# Changes to a minibinder for a bacterial dolichyl-phosphate beta-glucosyltransferase

The target is a bacterial dolichyl-phosphate beta-glucosyltransferase.

Target sequence: MSYDLSIVIPVYNEEHRIGKTLTELAVFCRAYAGSTEVIVVDDGSLDRTVEIVQGFAPQFSAFHCLSNGHNQGKGAVVRQGMLAATGDQVLMTDADLSSPLSGLTKLKEAMAEGAAIVIGSRAMPGSEILVRQPRFRELFGKTFNLLVRLLYLPYLRDTQCGFKLFTREAAQDAFSRQRLIGMVFDVEVLYIAKKRGYRLKEVPVVWINSPETRFHATWKNAWQVLRDLISIGFLHRSENRR

Starting binder: MSIDEERRRLLREFLRRLREEFEIPEEELEVYREEFEPAVEAQLEDPDGHIREAQVRDLREALAAFERYRRRRQ

Here is the predicted structure of the unmutated complex.
């Protein structure tokens, strides 16, 4: 069975936000001009997240909740959901809808122009940031994106935005090769796709920063991020264009 | 100084400041230098120099941001 659009949503301990997200998503899917499937991938939530998610199944024509049973990391559950997706286009989005679903129009336009992967961006002309981040997180994020441009993806300004559209082929090819499950998985997947010859495009989006974030910028976290980032090139140096 | 020399100089200074801000142990920094600098050079296909110029601007801005952040902590 094939769908026009798959929507993949990673979740972990989102009992207070996921109900609103799925309510909005149900409205979105009913208005969508094609067939949709929604895949919620739970990273071993300890709260009522999975219970709430499962209660929404009747509101969707195609709905799947995949659960790990223990926390493995966002990169692991995104990989699981993206590989399970059967839609011709596969949208990755965050559980808090930090980028509104209305932004999908711009991503679809870029894909119609030939891109195999379109990422939303908080760092382009035309991007709007409606809730500002703390200054330390802002500095760290800009530093991270600079390192990504220096090492792997010189034309992309914001690889870490959680709003991305893939063709099914690009999603299957890139995520099947993913090896890292931490914060840098976005970079890894996009770098794999670049090496495999897929066209990548970045488009501006509206972004609403969540005041509750799980990222903590300590030297140990930053050190692990840098080591993971450098390792991407070595892990995938033998990948070839398709 | 050529654009490549300036970029390499700024990159090394950026890595030094990054180490200081995140208190990376000195012995681990050598792994960074041996892997990071060659990885940066290997990724560039930039016949017109436009990427290198953008990186020089970005590195200068990042270094200025580190200096502003450090001053605030003092």
């Amino acid at each position: 069975m094939s769908y026009d659009l798959s929507i993949v949503i990673p979740v972990y301990n989102e009992e207070h936000r996921i109900g609103k997200t799925l309510t909005e998503l149900a409205v979105f899917c009913r208005a969508y001009a094609g067939s949709t499937e929604v895949i919620v991938v739970d990273d071993g939530s300890l709260d009522r997240t999975v219970e709430i998610v499962q209660g929404f199944a009747p509101q969707f024509s195609a709905f799947h909740c995949l659960s790990n049973g223990h926390n493995q990391g966002k990169g692991a559950v995104v990989r699981q959901g993206m590989l399970a997706a059967t839609g011709d286009q596969v949208l990755m989005t965050d559980a808090d809808l930090s980028s509104p679903l209305s932004g999908l129009t711009k991503l679809k336009e870029a894909m119609a122009e030939g891109a195999a992967i379109v990422i939303g961006s908080r760092a382009m002309p035309g991007s709007e940031i409606l809730v500002r981040q703390p200054r330390f997180r802002e500095l760290f994020g800009k530093t991270f994106n600079l390192l990504v441009r220096l090492l792997y993806l010189p034309y992309l300004r914001d690889t870490q935005c959680g709003f991305k559209l893939f063709t099914r082929e690009a999603a299957q090819d890139a995520f099947s090769r993913q090896r890292l499950i931490g914060m840098v998985f976005d970079v890894e997947v996009l770098y794999i796709a670049k090496k495999r010859g897929y066209r990548l495009k970045e488009v501006p989006v509206v972004w609403i920063n969540s005041p509750e974030t799980r990222f903590h910028a300590t030297w140990k976290n930053a050190w692990q991020v840098l080591r993971d980032l450098i390792s991407i090139g070595f892990l995938h140096r033998s990948e070839n264009r398709r | 100084m050529s654009i490549d020399e300036e970029r390499r100089r700024l990159l090394r200074e950026f890595l030094r400041r990054l180490r200081e801000e995140f208190e990376i142990p000195e012995e681990e920094l050598e792994v960074y230098r041996e892997e990071f600098e060659p990885a940066v050079e290997a990724q560039l296909e930039d016949p017109d120099g436009h990427i290198r110029e953008a990186q020089v601007r970005d590195l200068r801005e990042a270094l200025a941001a580190f200096e502003r952040y450090r001053r605030r902590r003092q």

All structures and binding outcomes here are predictions from computed target–binder complexes, not measurements.

## Trial 1: I to F at position 24, E to V at position 28

The variant ranks level with the starting design, which remains the baseline. In the binder's loop, I24 lies against target W223, and the larger F24 also reaches L226 and I230. On binder helix 2, V28 meets target I230, whereas E28 meets W223. The added hydrophobic contact brings no net gain.

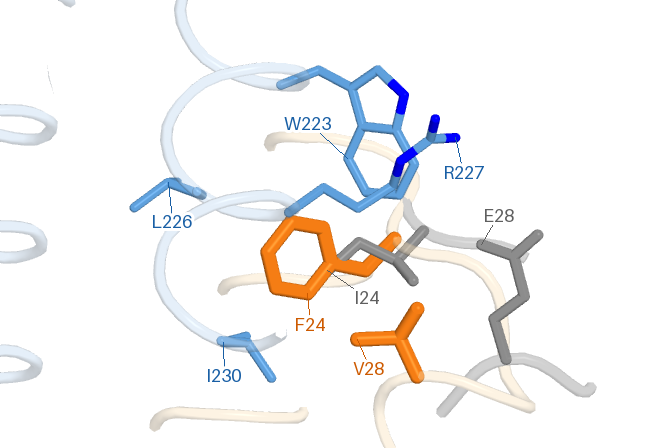
I to F at position 24 and E to V at position 28 near target W223, L226, R227 and I230, with old side chains gray, new ones orange and target residues blue. Dashes in these pictures mark polar contacts in a single prediction; the text goes by what most predictions agree on, which may be fewer bonds.

## Trial 2: L to V at position 11, F to L at position 36, Q to I at position 43

These changes rank worse, and no reliable complex emerges. In the baseline, binder L11 only grazes target L150, but F36 covers L147, L151 and I230, and Q43 hydrogen-bonds to Y191. Losing the ring or the polar group could matter, though their effects cannot be separated.

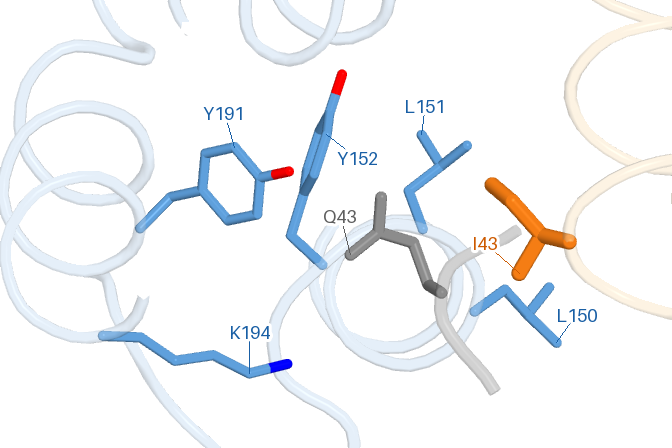
Q to I at position 43, overlaid near target L150, L151, Y152 and Y191.

## Trial 3: Q to F at position 43, Y to R at position 69

This pair also ranks worse, with its placement uncertain. F43 cannot keep the hydrogen bond to target Y191. On binder helix 3, Y69 rests on target F136 and L139, and arginine would bring a positive charge to that greasy patch, close to target R135.

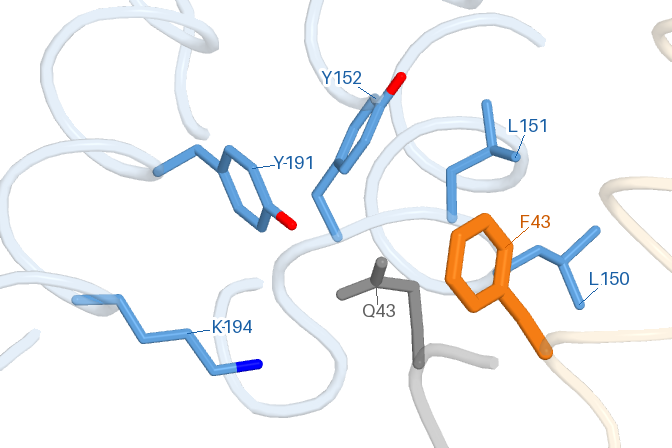
Q to F at position 43, overlaid near target L150, L151, Y152 and Y191.

## Trial 4: L to Y at position 11, E to D at position 35

The ranking is essentially unchanged, so the baseline stands. Y11, on binder helix 1, merely brushes target L151, and the shorter D35 gives up the contact E35 makes with target F234. The binder shifts and trades contacts elsewhere, suggesting that neither original residue is essential.

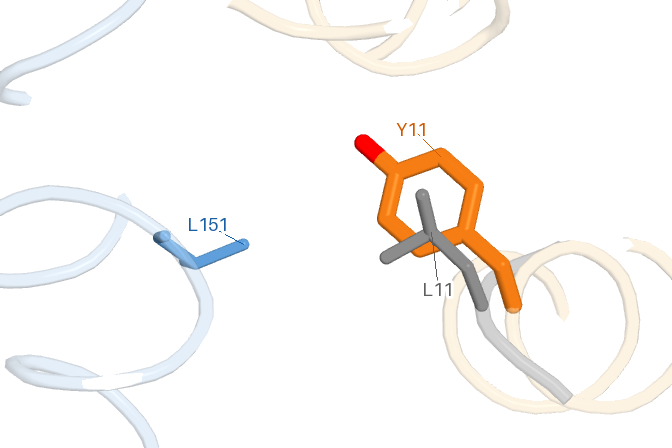
L to Y at position 11 beside target L151.

## Trial 5: L to F at position 18, F to K at position 22, I to A at position 24

The result ranks worse and lacks a dependable pose. Binder L18 normally meets target L226, F22 meets F140 and A222, and I24 meets W223. Adding bulk, introducing charge and trimming a side chain could each disturb this hydrophobic cluster.

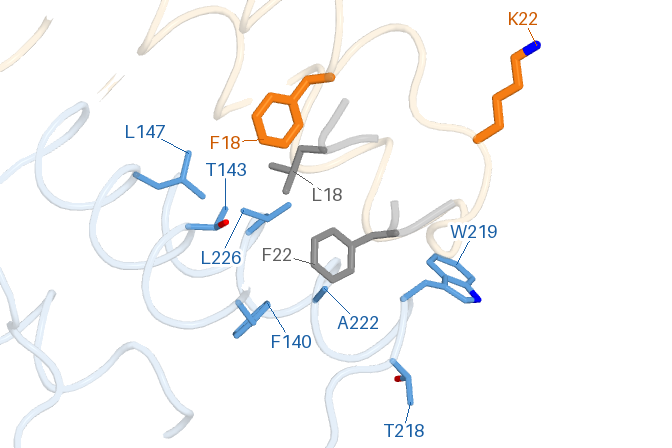
L to F at position 18 and F to K at position 22, overlaid near target F140, A222 and L226.

## Trial 6: I to S at position 24, V to F at position 40

The design ranks worse, with no clear docking arrangement. Serine offers little surface to replace binder I24 against target W223. On binder helix 2, V40 already sits against target L150 and L151, where a phenyl ring may not fit.

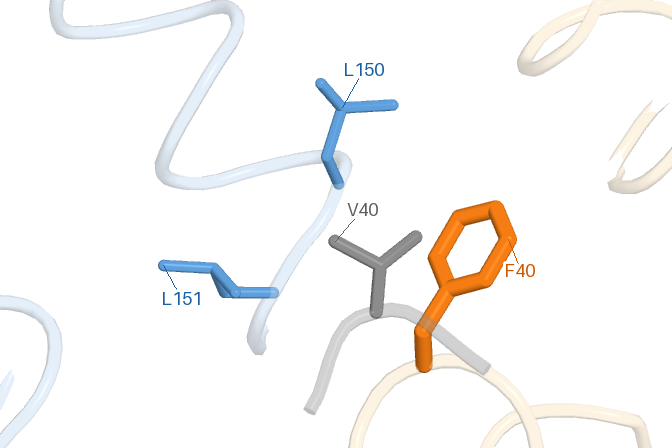
V to F at position 40 beside target L150 and L151.

## Trial 7: F to E at position 22, Q to Y at position 43, F to Y at position 66

Together these rank worse and leave the pose unresolved. E22 would put an acid where binder F22 covers target F140 and A222, a plausible penalty. Y43 also adds bulk near target L151 and Y191, while binder F66 has only a glancing contact with target T143 to lose.

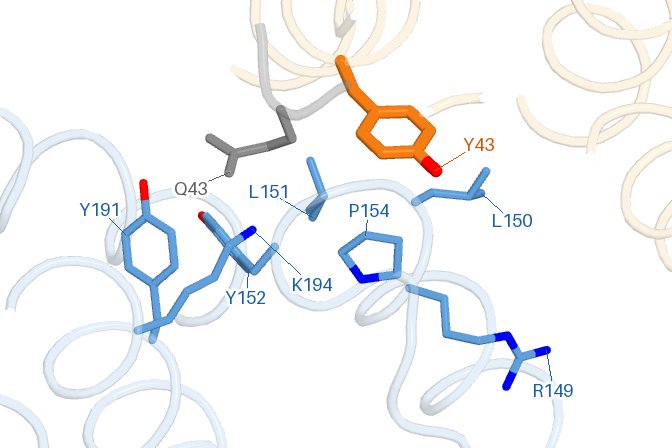
Q to Y at position 43, overlaid near target L150, L151, Y152 and Y191.

## Trial 8: D to F at position 58, F to L at position 66

The variant ranks worse than the baseline and has no trustworthy pose. D58, on binder helix 3, lies against target L146 and forms a salt bridge with R149. Phenylalanine cannot pair with that charge, a likely cost, although L66 might also weaken the binder's own core.

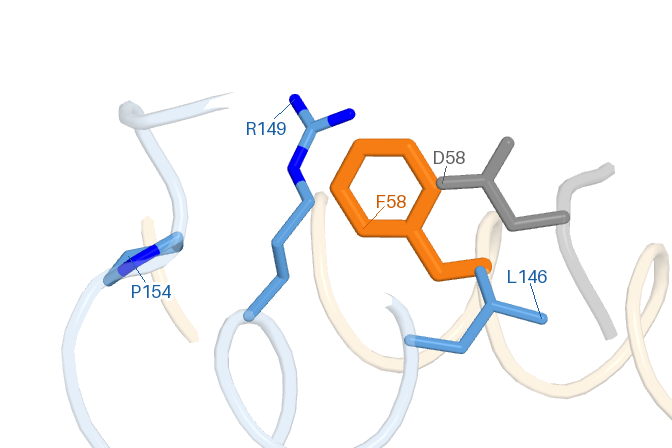
D to F at position 58 beside target L146, R149 and P154.

## Trial 9: I to H at position 24, A to L at position 62

A worse ranking follows, without a settled complex. Histidine is more polar than the isoleucine facing target W223. Binder A62 only skims target L146, and whether leucine fills that space or crowds it cannot be told.

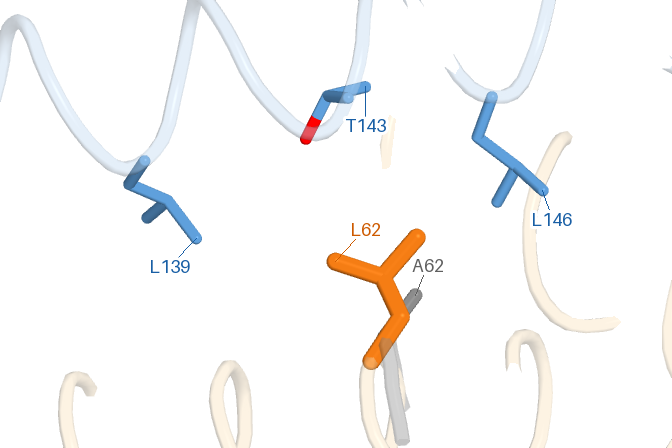
A to L at position 62, overlaid near target L139, T143 and L146.

## Trial 10: E to Q at position 28, D to H at position 58, A to G at position 65

This set ranks worse, and its binding geometry is uncertain. Q28 removes a charge beside target W223, and H58 removes the acid paired with target R149. Binder A65 scarcely meets target L139, but glycine there could loosen helix 3.

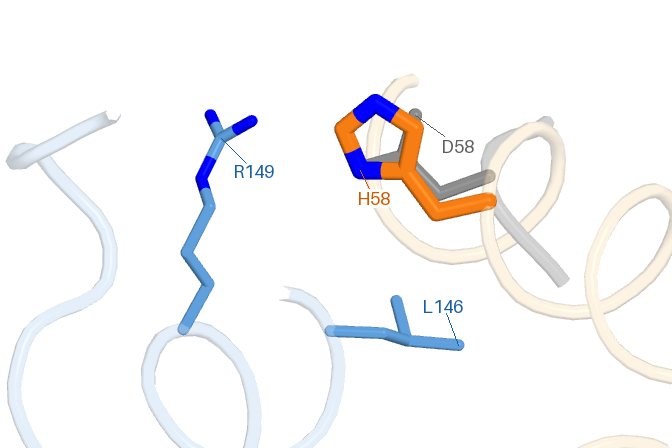
D to H at position 58 beside target L146 and R149.

## Trial 11: L to Y at position 11, F to Y at position 14, E to Q at position 35

The variant ranks about even with the baseline and is not carried forward. Binder F14 covers target T143, L146 and L147, while Y14 holds no consistent contact, and Q35 lets go of target F234. New packing of binder Y11 on target L151, and of binder Y69 on target W219, may compensate.

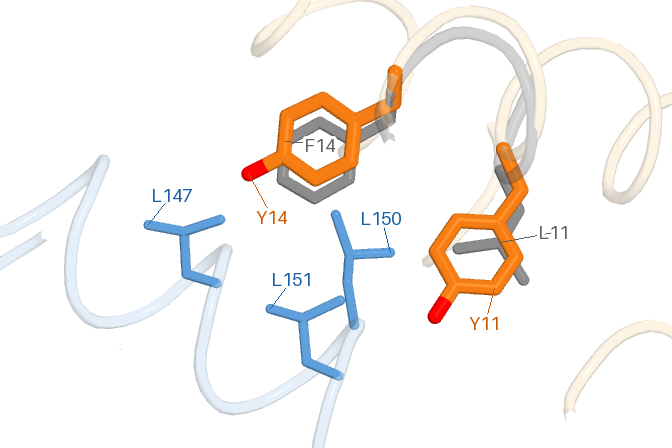
F to Y at position 14 and L to Y at position 11 near target L147, L150 and L151.

## Trial 12: L to K at position 18, E to S at position 28, Y to S at position 69

These changes rank worse, yielding no credible pose. K18 would bring charge toward target L226, while the serines shorten the side chains that reach target W223 and the F136–L139 patch. Any of these could erode hydrophobic packing.

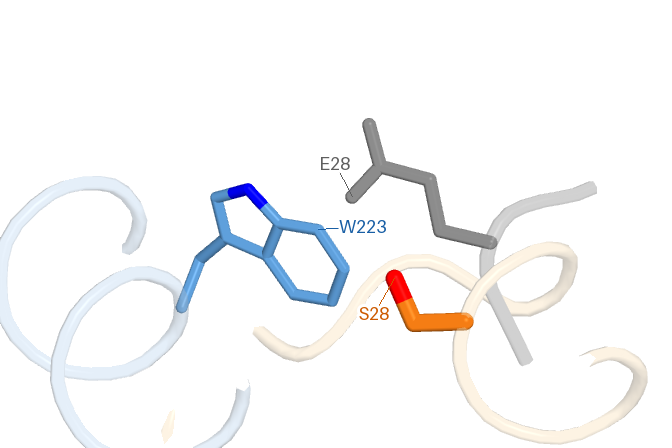
E to S at position 28 beside target W223.

## Trial 13: I to Y at position 24, A to W at position 39

The pair ranks worse and cannot be placed reliably. Since phenylalanine is tolerated at binder position 24, a ring alone is an unlikely cause. The tyrosine hydroxyl may be unwelcome, or tryptophan may be too large where binder A39 lightly meets target L151.

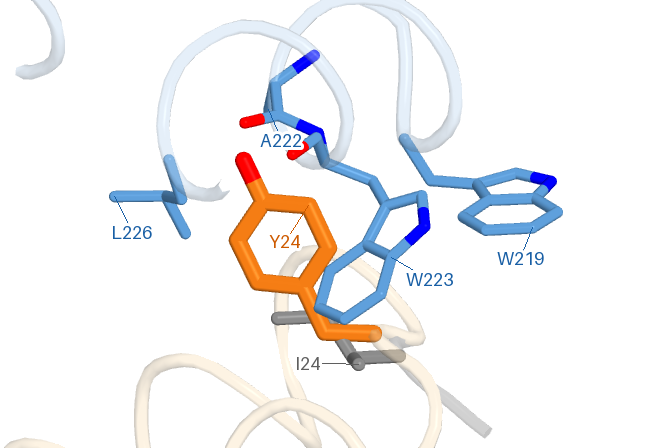
I to Y at position 24, overlaid near target W219, A222, W223 and L226.

## Trial 14: E to A at position 23, I to F at position 24

The ranking holds steady, and the starting design is still the baseline. Binder loop position 23 swaps a faint contact with target W219 for one with W223. F24 spreads over target W223, R227 and I230, again without a net benefit.

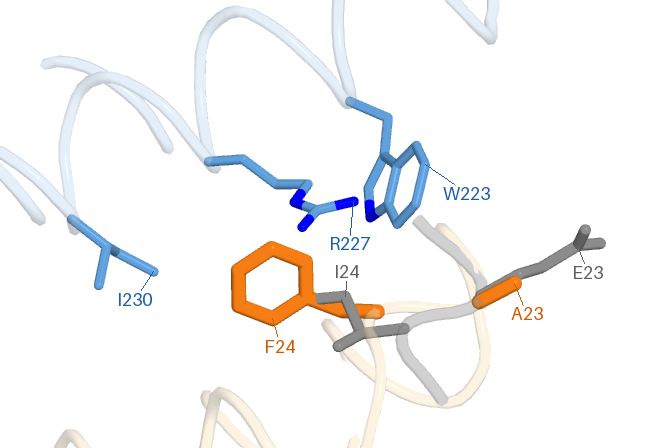
I to F at position 24 and E to A at position 23 near target W223, R227 and I230.

## Trial 15: L to I at position 18, Q to L at position 43

This variant ranks far better and becomes the baseline. The binder shifts on the target. Position 18 moves from target L226 to T143, and position 43 leaves L151 and the Y191 hydrogen bond to nestle against I230, G233 and F234. Binder F22 gains target L139 and T143, while binder F36 gains W223 and releases L151.

Leucine plausibly suits the nonpolar surface around target G233, whose lack of a side chain leaves room. The earlier variants with I, F or Y at position 43 rank worse, so hydrophobicity alone does not guarantee a gain. Their other changes differ, and here I18 and L43 share the credit.

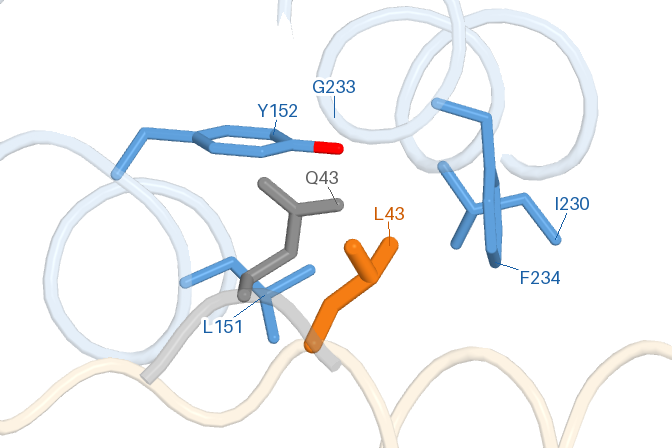
Q to L at position 43 among target L151, Y152, I230, G233 and F234.

## Trial 16: E to K at position 28, Q to L at position 55

Against the new baseline, this ranks far worse, with no well-defined pose. Binder E28 now hydrogen-bonds to target W223. Lysine cannot accept that bond and may be repelled by target K220 and R227. L55 also removes an amide from binder helix 3, beside target L150.

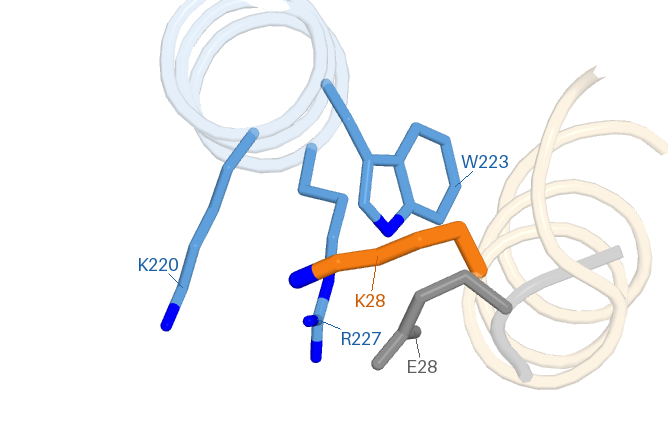
E to K at position 28, overlaid near target K220, W223 and R227.

## Trial 17: E to L at position 23, F to Y at position 36, Q to I at position 55

The combination ranks far worse, and its docking is uncertain. L23 forfeits the baseline's hydrogen bond to target W219. Y36 would push a hydroxyl toward the hydrophobic surface of target W223, L226 and I230, and I55 again replaces the amide near target L150. Each is a possible cause.

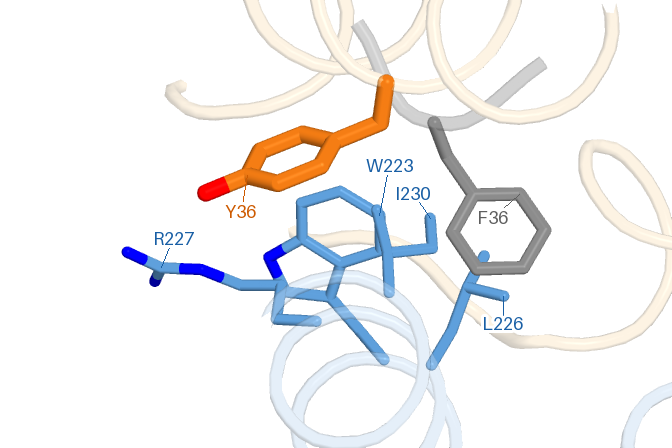
F to Y at position 36 beside target W223, L226, R227 and I230.

## Trial 18: D to E at position 4, A to Q at position 62, R to E at position 70

The design ranks better, and all these changes enter the baseline. Where binder A62 hardly reaches target L146, Q62 lies along K142 and L146 and hydrogen-bonds to T143. Binder Q55 gains a hydrogen bond to the backbone of target R149 and binder F14 reaches L150, though contacts from binder F22, E23 and I51 are lost.

Glutamine offers both length and a polar tip, the latter missing from the leucine of trial 9. It is the likeliest contributor, since positions 4 and 70 make no lasting target contact, but their effects on charge or folding cannot be excluded.

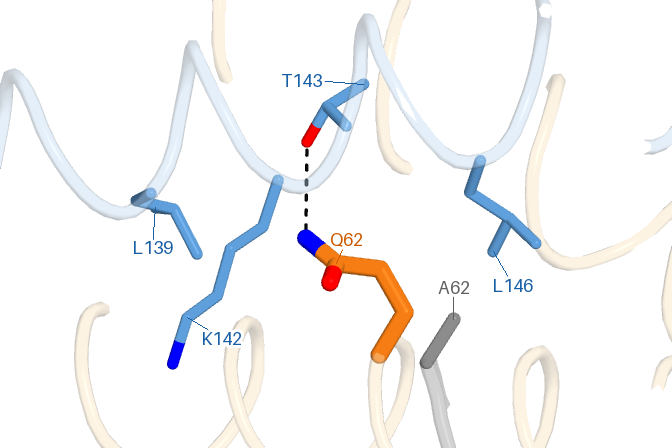
A to Q at position 62 beside target L139, K142, T143 and L146.

## The resulting design

The best design carries the changes from trials 15 and 18. It ranks far better than the start, and its interface is predicted with confidence.

Final binder: MSIEEERRRLLREFLRRIREEFEIPEEELEVYREEFEPAVEALLEDPDGHIREAQVRDLREQLAAFERYERRRQ

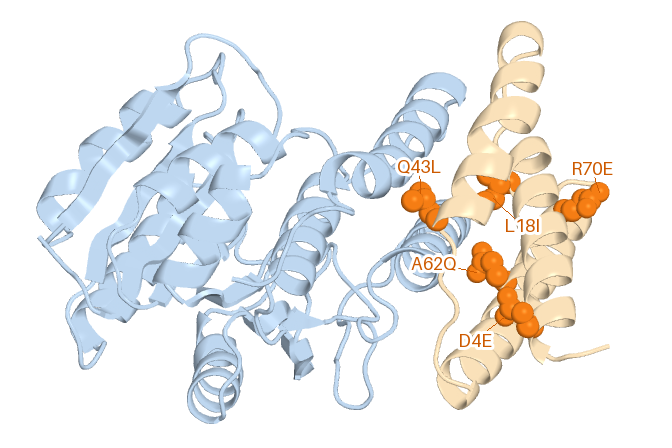
The final complex, with the target pale blue, the binder pale orange and side chains that differ from the start as orange spheres.

## What this target wants

The predictions favor hydrophobic side chains against the target's exposed helices. Binder F14 covers target T143, L146, L147 and L150, with binder L59 alongside. Binder I18 and F22 meet target T143, and F22 also meets F140. Binder F36 covers target W223, L226 and I230, binder L43 fits against I230, G233 and F234, and binder Y69 rests on F136 and L139.

Around this packing, the models favor polar residues with specific partners. Binder E28 pairs with target W223, E45 with R237, D58 with R149, Q55 with the R149 backbone and Q62 with T143.

The predictions argue against charges at binder positions 18, 22 and 69, large rings at 39, 40 and 43, small or polar residues at 24, and loss of the acid at 58 or the amide at 55. These cautions all come from combined changes, so each is tentative. Extra contact alone, as with F24, does not ensure stronger predicted binding.